Researcher: The target is a bacterial DUF433 domain-containing protein: MDWRDHIETMPDRMMGKPVLKGTRLTVEIILDWLAAGWSEADLFENYPSLTPDGLRAIYAFASEAVHDRAMAA

The starting antibody Fv, numbered sequentially along each chain, is: VH: QVQLQESGPGLVKPSQTLSLSCTVSGGSISAKGHEWSWIRQYPGKGLEWIGYILRKDKTEYNPSLKSRITISQHTSENQFSLKLNSVTVADTAVYYCARHRLGDGLYDGFDIWGQGTMVTVSS VL: QSVLTQPPSASGSPGQSVTISCTGTSSDSGSRNYVSWYQHHPGKAPKLIISENSKRASGVPDRFSGSKSGNTASLTVSGLQAEDEAEYYCSSYVNHLRLVFGGGTKLTVL

This is the structural model for those sequences.
């Protein structure tokens, strides 16, 4: 899974936050709902634009971000 | 086109439970990507968000009210409800139900509002 | 308590422009999210006028405009008209989960 196929940053949208391509769904909002105890099924039911591949891309993005932050420390 | 209508008693005594319903017409309360909210305005003050409910009874509440609030869906009646326990005069307000869209419109704001219902808490 | 600060009042004469500010606190959770604006005439339902900092809702005249710079969102009403006299509220998510409204601004058309 290459998250770059699914996630983009657009400077004039969502204040430059990473989003699923073609949507306004930020990586951050999806992760926040998961941290608040939502299941993946809850996410799919409430966000019609979120696909299983899109969600896997969000996890891959987050894993890389955690790795990069740990390396920068 | 979706419309919202609040209903419930206009007068509630202190220490009792305020119960309100919001009826959804022209759409389904079970539609994906919709947050169904309660919002209120105390006379002469600003708007206060109370909480919302999503499909499968997922809720989020204003922390200042959380211990007293229950928001529920009633899918067969196409309604959602607010119960606010142990009311005081500070709970006197106009109560609105409103819709916020999720998904592609997560940040679109509250685009559909009910007309509001006045609730007075008085002895 | 609101994390979004608005001036309590604003005023202008017909045809002028008025700008209403909405500032997130230094705690910053609300300031990272998009801001929406509502017009509220007493006795009526609030009306969404701006979403995503600057996107006008359907049917809203282009004399209403919104912007955001840093922690401060702004609503500008140009070509001020008598019917613009209302209360104006900004709103945003706090930590992406909970909604908050600003304290509101009463706009008076002189």

Modeller: All structures and effects on binding here are a model's predictions, plausible perhaps, but not measured.

Researcher: The first trial changes VL asparagine 95 to serine and leucine 97 to methionine, in CDR-L3. What happens?

Modeller: It outperforms the start in silico and becomes the parent sequence. VL Leu97 rested on target Trp33, while the longer, flexible methionine also reaches target Ile29, Asp32 and Ala36. Broader helix coverage may explain the gain, though the serine, which has no steady contact, could contribute.

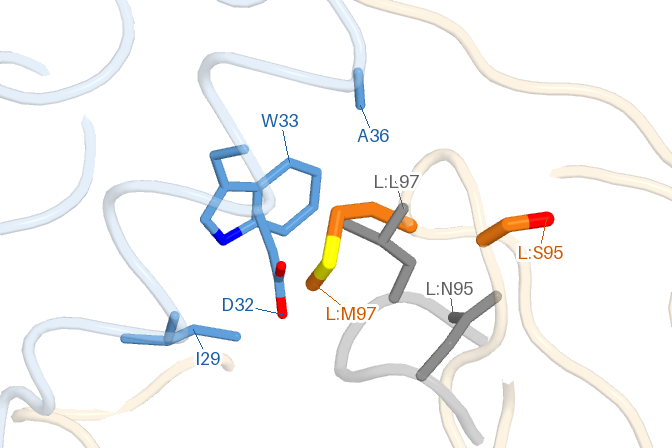
VL leucine 97 to methionine and asparagine 95 to serine by target Ile29, Asp32, Trp33 and Ala36, with old side chains gray, new ones orange and the target blue. Each close-up shows one of several predicted models, with close polar atoms joined by dashes; the description keeps to bonds found in a majority of the models.

Researcher: What about VH leucine 54 to tyrosine, with VL arginine 32 to asparagine and tyrosine 34 to methionine?

Modeller: The variant underperforms badly in silico and is dropped. In the parent sequence, VH Leu54 meets target Trp38, VL Arg32 pairs with target Glu28, and VL Tyr34 covers target Met14 and Met15. No reliable pose emerges, so the cause is unclear.

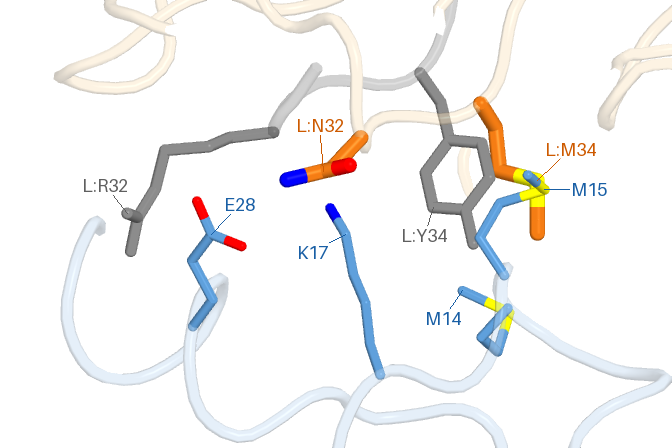
VL tyrosine 34 to methionine and arginine 32 to asparagine, with target Met14, Met15, Lys17 and Glu28.

Researcher: And VH tyrosine 52 to asparagine, with VL arginine 32 to asparagine and asparagine 33 to methionine?

Modeller: These are predicted to destabilize the complex severely and are discarded. The model cannot place the antibody confidently. VL Asn33 only grazed target Lys17, so losing the VH ring against target Trp33 or the VL salt bridge to target Glu28 may matter more.

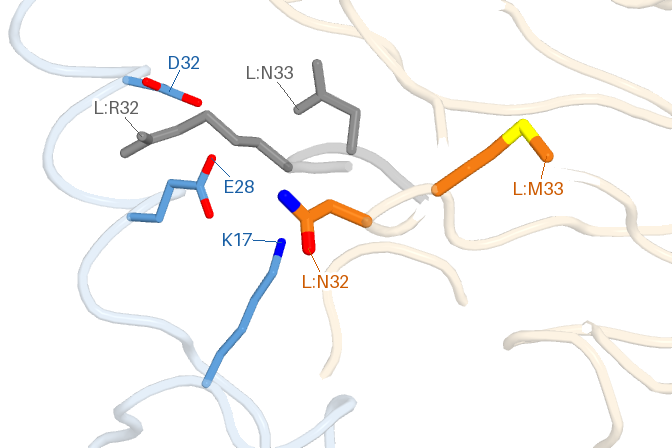
VL arginine 32 to asparagine and asparagine 33 to methionine, near target Lys17, Glu28 and Asp32.

Researcher: What does VL tyrosine 34 to phenylalanine do alone?

Modeller: It is predicted to stabilize the complex and joins the parent sequence. This CDR-L1 ring still lies against target Met14 and Met15, but loses its hydrogen bond to the Met14 backbone. A purely nonpolar ring apparently suits these methionines better.

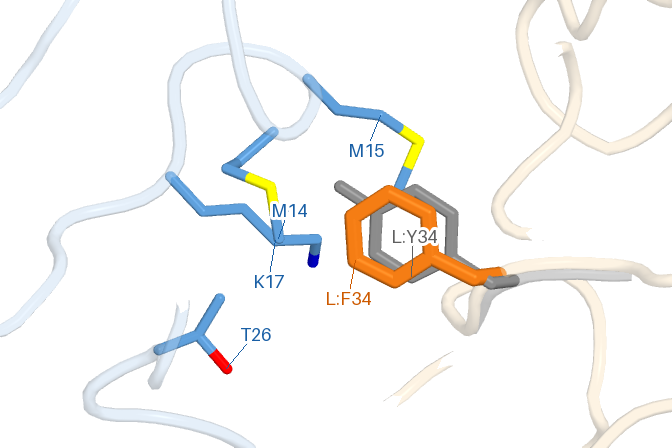
VL tyrosine 34 to phenylalanine beside target Met14 and Met15.

Researcher: How about VH lysine 32 to glycine and glutamate 35 to leucine, plus VL serine 31 to isoleucine?

Modeller: The combination outperforms in silico and is kept. VH Lys32 lay against target Glu45 and VH Glu35 brushed target Trp33, yet no new residue makes a steady contact. The benefit may be indirect, as VH Asp104 now meets target Arg24 and Leu25, and VL Tyr93 meets target Ile29.

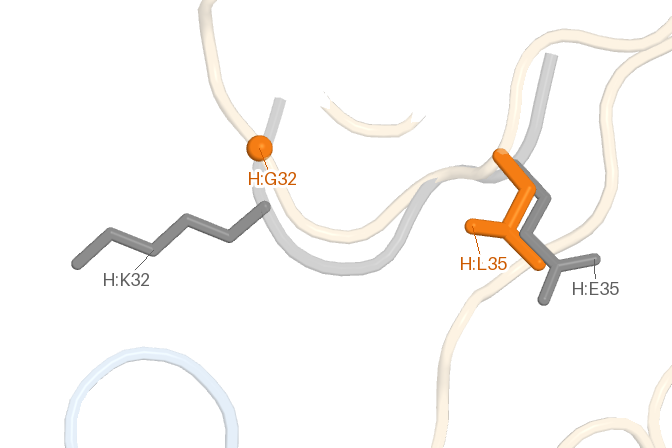
VH lysine 32 to glycine and glutamate 35 to leucine, with the old binder laid onto the new pose.

Researcher: Suppose VL arginine 32 goes to tryptophan and glutamate 52 to tyrosine?

Modeller: That underperforms heavily in silico and is set aside. VL Trp32 loses the backbone hydrogen bond to target Lys17, and the pose shifts. VL Tyr52, in CDR-L2, touches target Met14 and Arg24, but its hydrogen bond to the Arg24 backbone may be a poor substitute for glutamate's salt bridge.

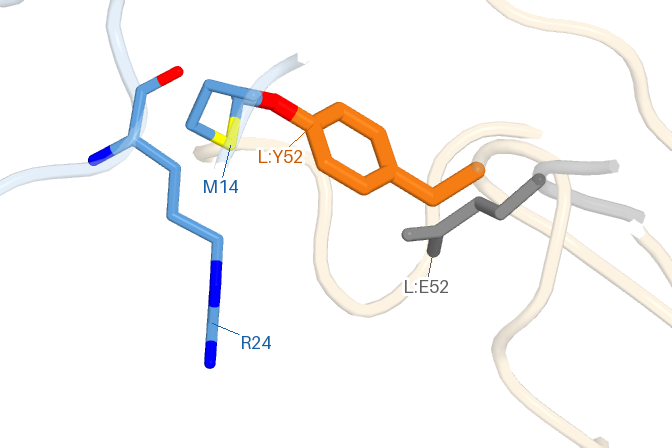
VL glutamate 52 to tyrosine by target Met14 and Arg24.

Researcher: And VH glycine 103 to arginine, in CDR-H3?

Modeller: Predicted to destabilize the complex, it is left out. Both residues merely skim target Tyr47, while VH Leu102 loses target Trp33 and VH Asp104 loses target Leu25. In this background, arginine seems to disturb its neighbours without finding a partner.

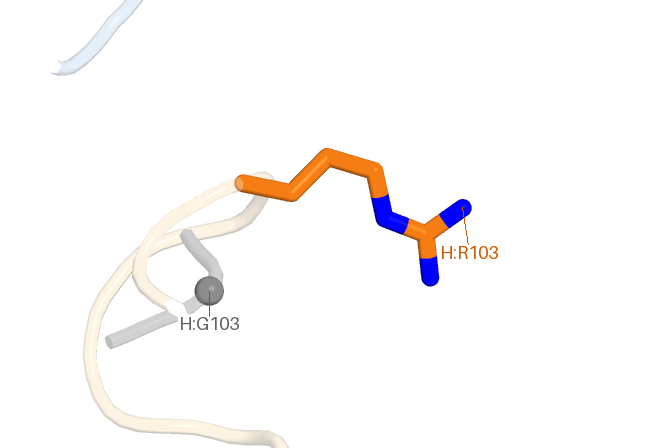
VH glycine 103 to arginine, with no target residue close enough to draw.

Researcher: What about VH leucine 54 to phenylalanine with VL tyrosine 93 to phenylalanine?

Modeller: The pair underperforms in silico, so the parent sequence stands. VH Phe54 keeps target Trp38 and adds Asn46, but VL Phe93 lets go of target Ile29, and VH Asp104 leaves target Arg24 and Leu25. Those losses may outweigh the larger side chain's reach.

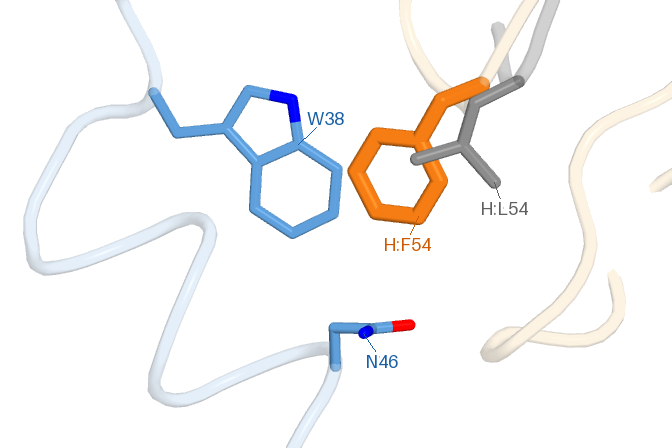
VH leucine 54 to phenylalanine against target Trp38 and Asn46.

Researcher: How do VH tyrosine 52 to tryptophan, VH lysine 58 to asparagine and VL isoleucine 31 to serine fare?

Modeller: They are predicted to destabilize the complex and are dropped. In CDR-H2, VH Trp52 packs against target Trp33, which the tyrosine only brushed. VH Asn58 hydrogen-bonds to target Trp38 but gives up lysine's salt bridge to target Asp42, plausibly the greater cost. Neither residue at VL 31 holds a contact.

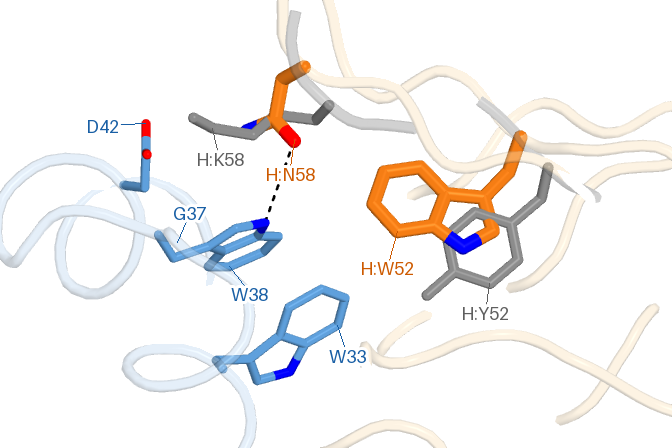
VH lysine 58 to asparagine and tyrosine 52 to tryptophan, with target Trp33, Trp38 and Asp42.

Researcher: And VH arginine 55 to histidine, VH leucine 106 to glycine and VL isoleucine 31 to glutamate?

Modeller: This set outperforms in silico, giving a new parent sequence. VH His55 trades salt bridges with target Asp42 and Glu45 for a hydrogen bond to Glu45. VH Gly106, like the leucine, hardly touches the target, and VL Glu31 just reaches target Met15. These contacts don't explain the gain, but VH Leu35 and Tyr52 settling onto target Trp33 might.

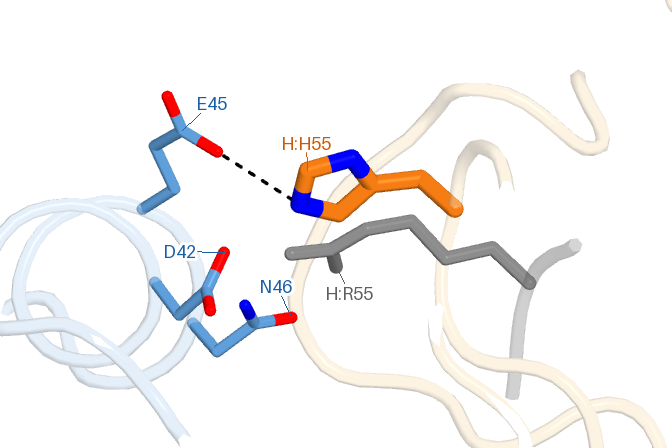
VH arginine 55 to histidine near target Asp42, Glu45 and Asn46.

Researcher: What follows from VH aspartate 104 to glycine with VL tyrosine 93 to tryptophan?

Modeller: Severe destabilization is predicted, with no dependable pose, and neither is kept. Glycine cannot make the aspartate's salt bridge to target Arg24, and tryptophan may be too bulky where the tyrosine met target Trp33.

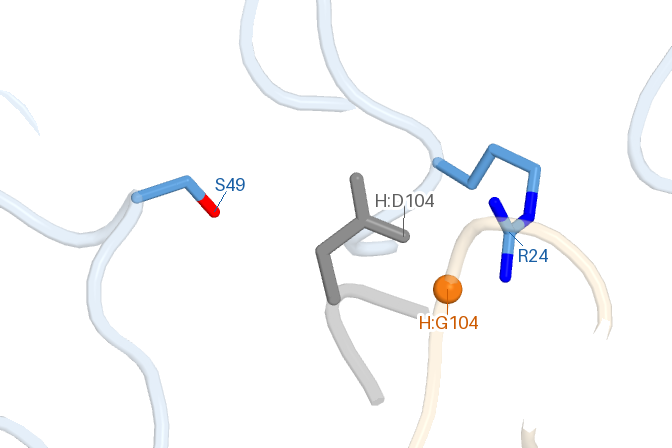
VH aspartate 104 to glycine by target Arg24 and Ser49, with the variant laid onto the earlier pose.

Researcher: What about VH aspartate 104 to isoleucine, with VL tyrosine 93 to glutamate and methionine 97 to leucine?

Modeller: The trial underperforms drastically in silico and is discarded. Its pose is too uncertain to read. The replacements remove the same salt bridge, put a charge where a ring met target Trp33, and shorten the side chain spanning target Ile29 to Ala36. Any could be costly.

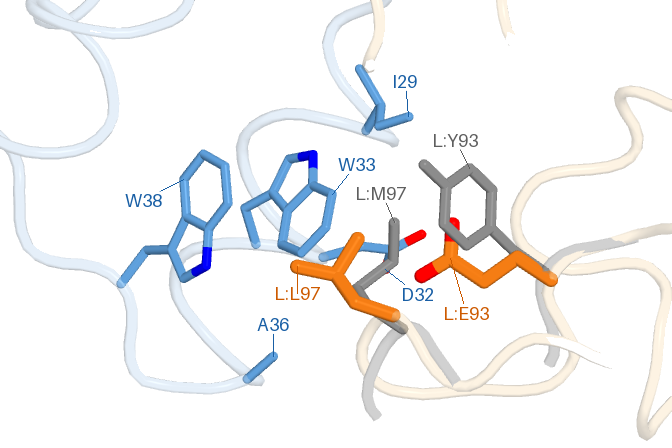
VL methionine 97 to leucine and tyrosine 93 to glutamate by target Ile29, Asp32, Trp33 and Ala36, with the variant laid onto the earlier pose.

Researcher: And VH leucine 54 to threonine?

Modeller: It performs about equally in silico, and leucine stays. Threonine keeps target Trp38 but loses Asp42, against which VH Lys58 now packs. A smaller side chain appears sufficient here.

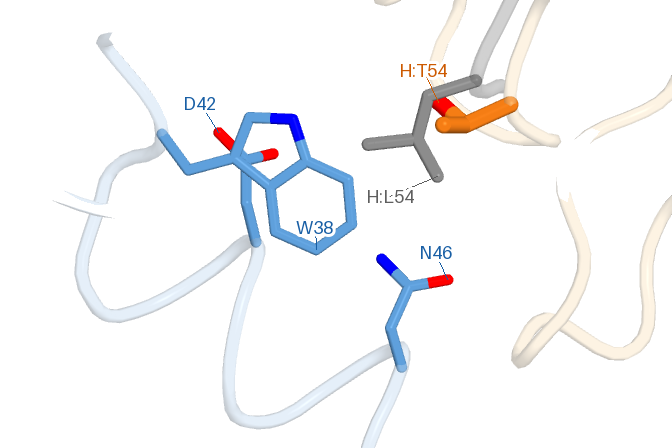
VH leucine 54 to threonine near target Trp38 and Asp42.

Researcher: What of VH glycine 103 to arginine and tyrosine 107 to aspartate, with VL alanine 57 to glutamine?

Modeller: Together they are predicted to stabilize the complex and enter the parent sequence. VH Asp107 gives up tyrosine's contacts with target Met14, Thr26 and Ile29, and takes over salt bridging to target Arg24 from VH Asp104 and Asp108. VH Asp104 now lies against target Leu25, Tyr47 and Pro48. VH Arg103, once only skimming target Tyr47, packs on target Met14 and Arg24 despite the like charge. The new aspartate may offset that repulsion, helping to explain why arginine fared differently alone. VL 57 stays out of contact.

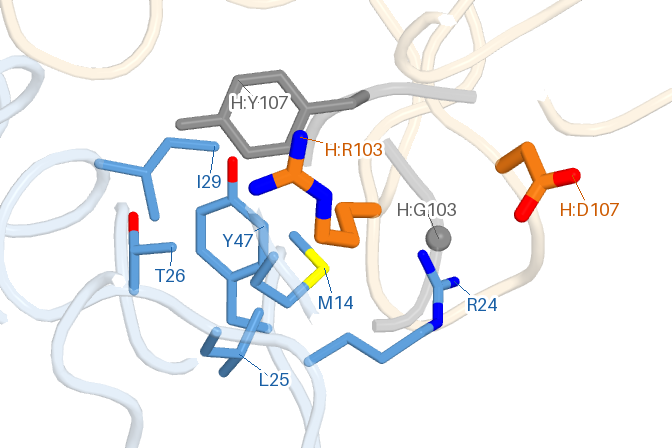
VH glycine 103 to arginine and tyrosine 107 to aspartate, with target Met14, Arg24, Thr26 and Tyr47.

Researcher: How about VH glycine 33 to valine and leucine 35 to alanine, plus VL arginine 32 to tryptophan?

Modeller: In silico this underperforms by far, yields no trustworthy pose and is dropped. Valine may strain CDR-H1 where glycine's backbone bonds to target Asn46, and alanine is probably too short for leucine's contact with target Trp33. VL Arg32 had no steady partner to lose.

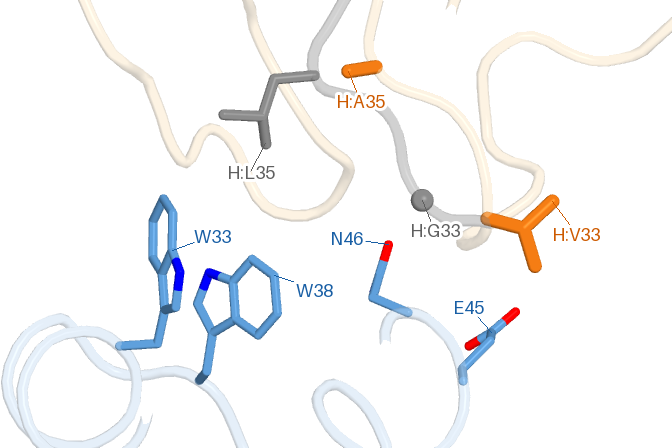
VH glycine 33 to valine and leucine 35 to alanine, near target Trp33 and Asn46.

Researcher: And VH tyrosine 52 to aspartate with VH leucine 102 to phenylalanine?

Modeller: They are predicted to destabilize the complex greatly and are not adopted. VH Phe102 keeps target Asn46 and Tyr47 and adds Trp38, but VH Asp52 abandons target Trp33. The pose shifts and CDR-H2 loses its hold on target Asp42. An acid probably suits this aromatic patch poorly.

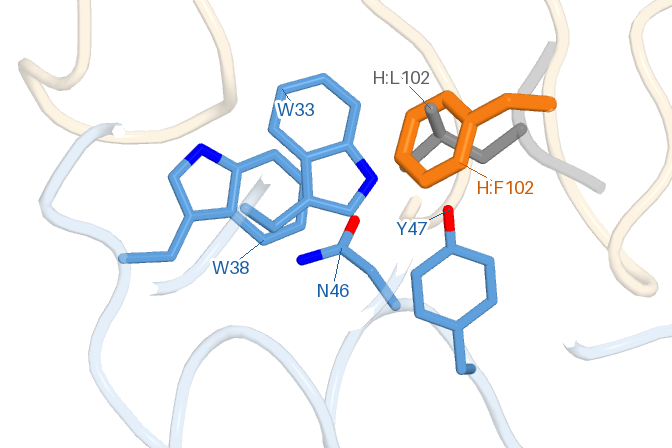
VH leucine 102 to phenylalanine among target Trp38, Asn46 and Tyr47.

Researcher: What about VH glycine 33 to tyrosine, VH lysine 58 to histidine and VL glutamate 31 to methionine?

Modeller: The variant underperforms sharply in silico, leaving the parent sequence unchanged. VH Tyr33 retains the backbone bond to target Asn46. However, VH His58 rests on target Trp38 instead of bonding to Gly37 and Asp42, and VL Met31 loses glutamate's contacts with target Thr26 and Ile29. Losing these polar anchors may be why the pose moves.

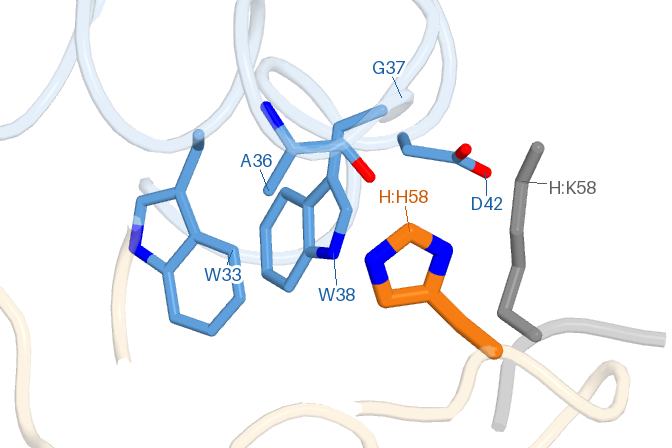
VH lysine 58 to histidine by target Gly37, Trp38 and Asp42.

Researcher: And VH aspartate 104 to glutamate?

Modeller: A large destabilization is predicted, so aspartate stays. Glutamate still hydrogen-bonds to target Ser49 and touches Tyr47, but no longer packs against Leu25, Pro48 or Ser49. The charge is unchanged, so the extra methylene probably spoils a close fit.

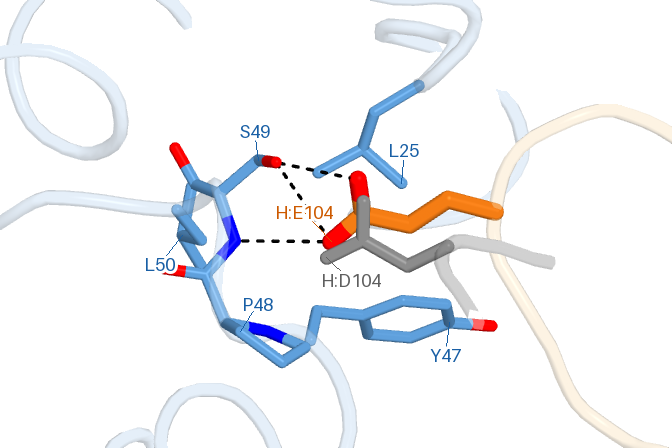
VH aspartate 104 to glutamate, with target Leu25, Tyr47, Pro48 and Ser49.

Researcher: Which design is best overall?

Modeller: The parent sequence from the trial that introduced VH Asp107 far outperforms the start in silico, with a confidently predicted interface: VH: QVQLQESGPGLVKPSQTLSLSCTVSGGSISAGGHLWSWIRQYPGKGLEWIGYILHKDKTEYNPSLKSRITISQHTSENQFSLKLNSVTVADTAVYYCARHRLRDGGDDGFDIWGQGTMVTVSS VL: QSVLTQPPSASGSPGQSVTISCTGTSSDSGERNFVSWYQHHPGKAPKLIISENSKRQSGVPDRFSGSKSGNTASLTVSGLQAEDEAEYYCSSYVSHMRLVFGGGTKLTVL

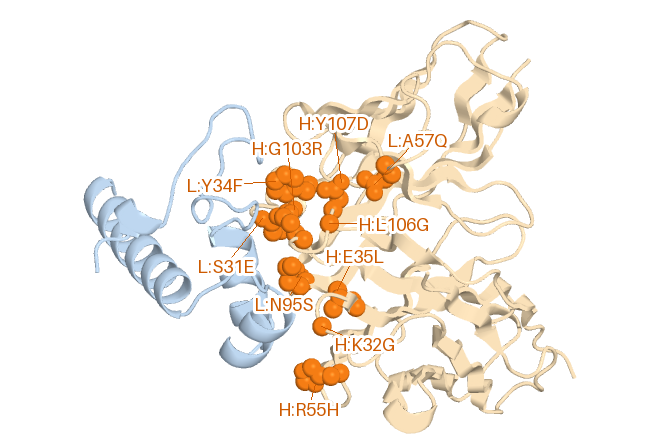
The final complex, with the target pale blue, the binder pale orange and side chains that differ from the start as orange spheres.

Researcher: What does this target want from a binder?

Modeller: The predictions favor nonpolar or aromatic cover for target Trp33, from VH Leu35, VH Tyr52, VL Tyr93 and VL Met97, and phenylalanine at VL 34 against target Met14 and Met15. Target Trp38 accepts leucine or threonine at VH 54. They also favor complementary charges: VL Glu52 and VH Asp107 at target Arg24, and VH Lys58 at target Asp42. The clearest preference is for a short aspartate at VH 104, fitted against target Leu25 and Tyr47 through Ser49.

They argue against lengthening that aspartate or introducing VH Arg103 alone. More tentatively, since these replacements came in groups, they disfavor enlarging VH Gly33, removing the rings at target Trp33, and replacing VH Lys58 or VL Arg32.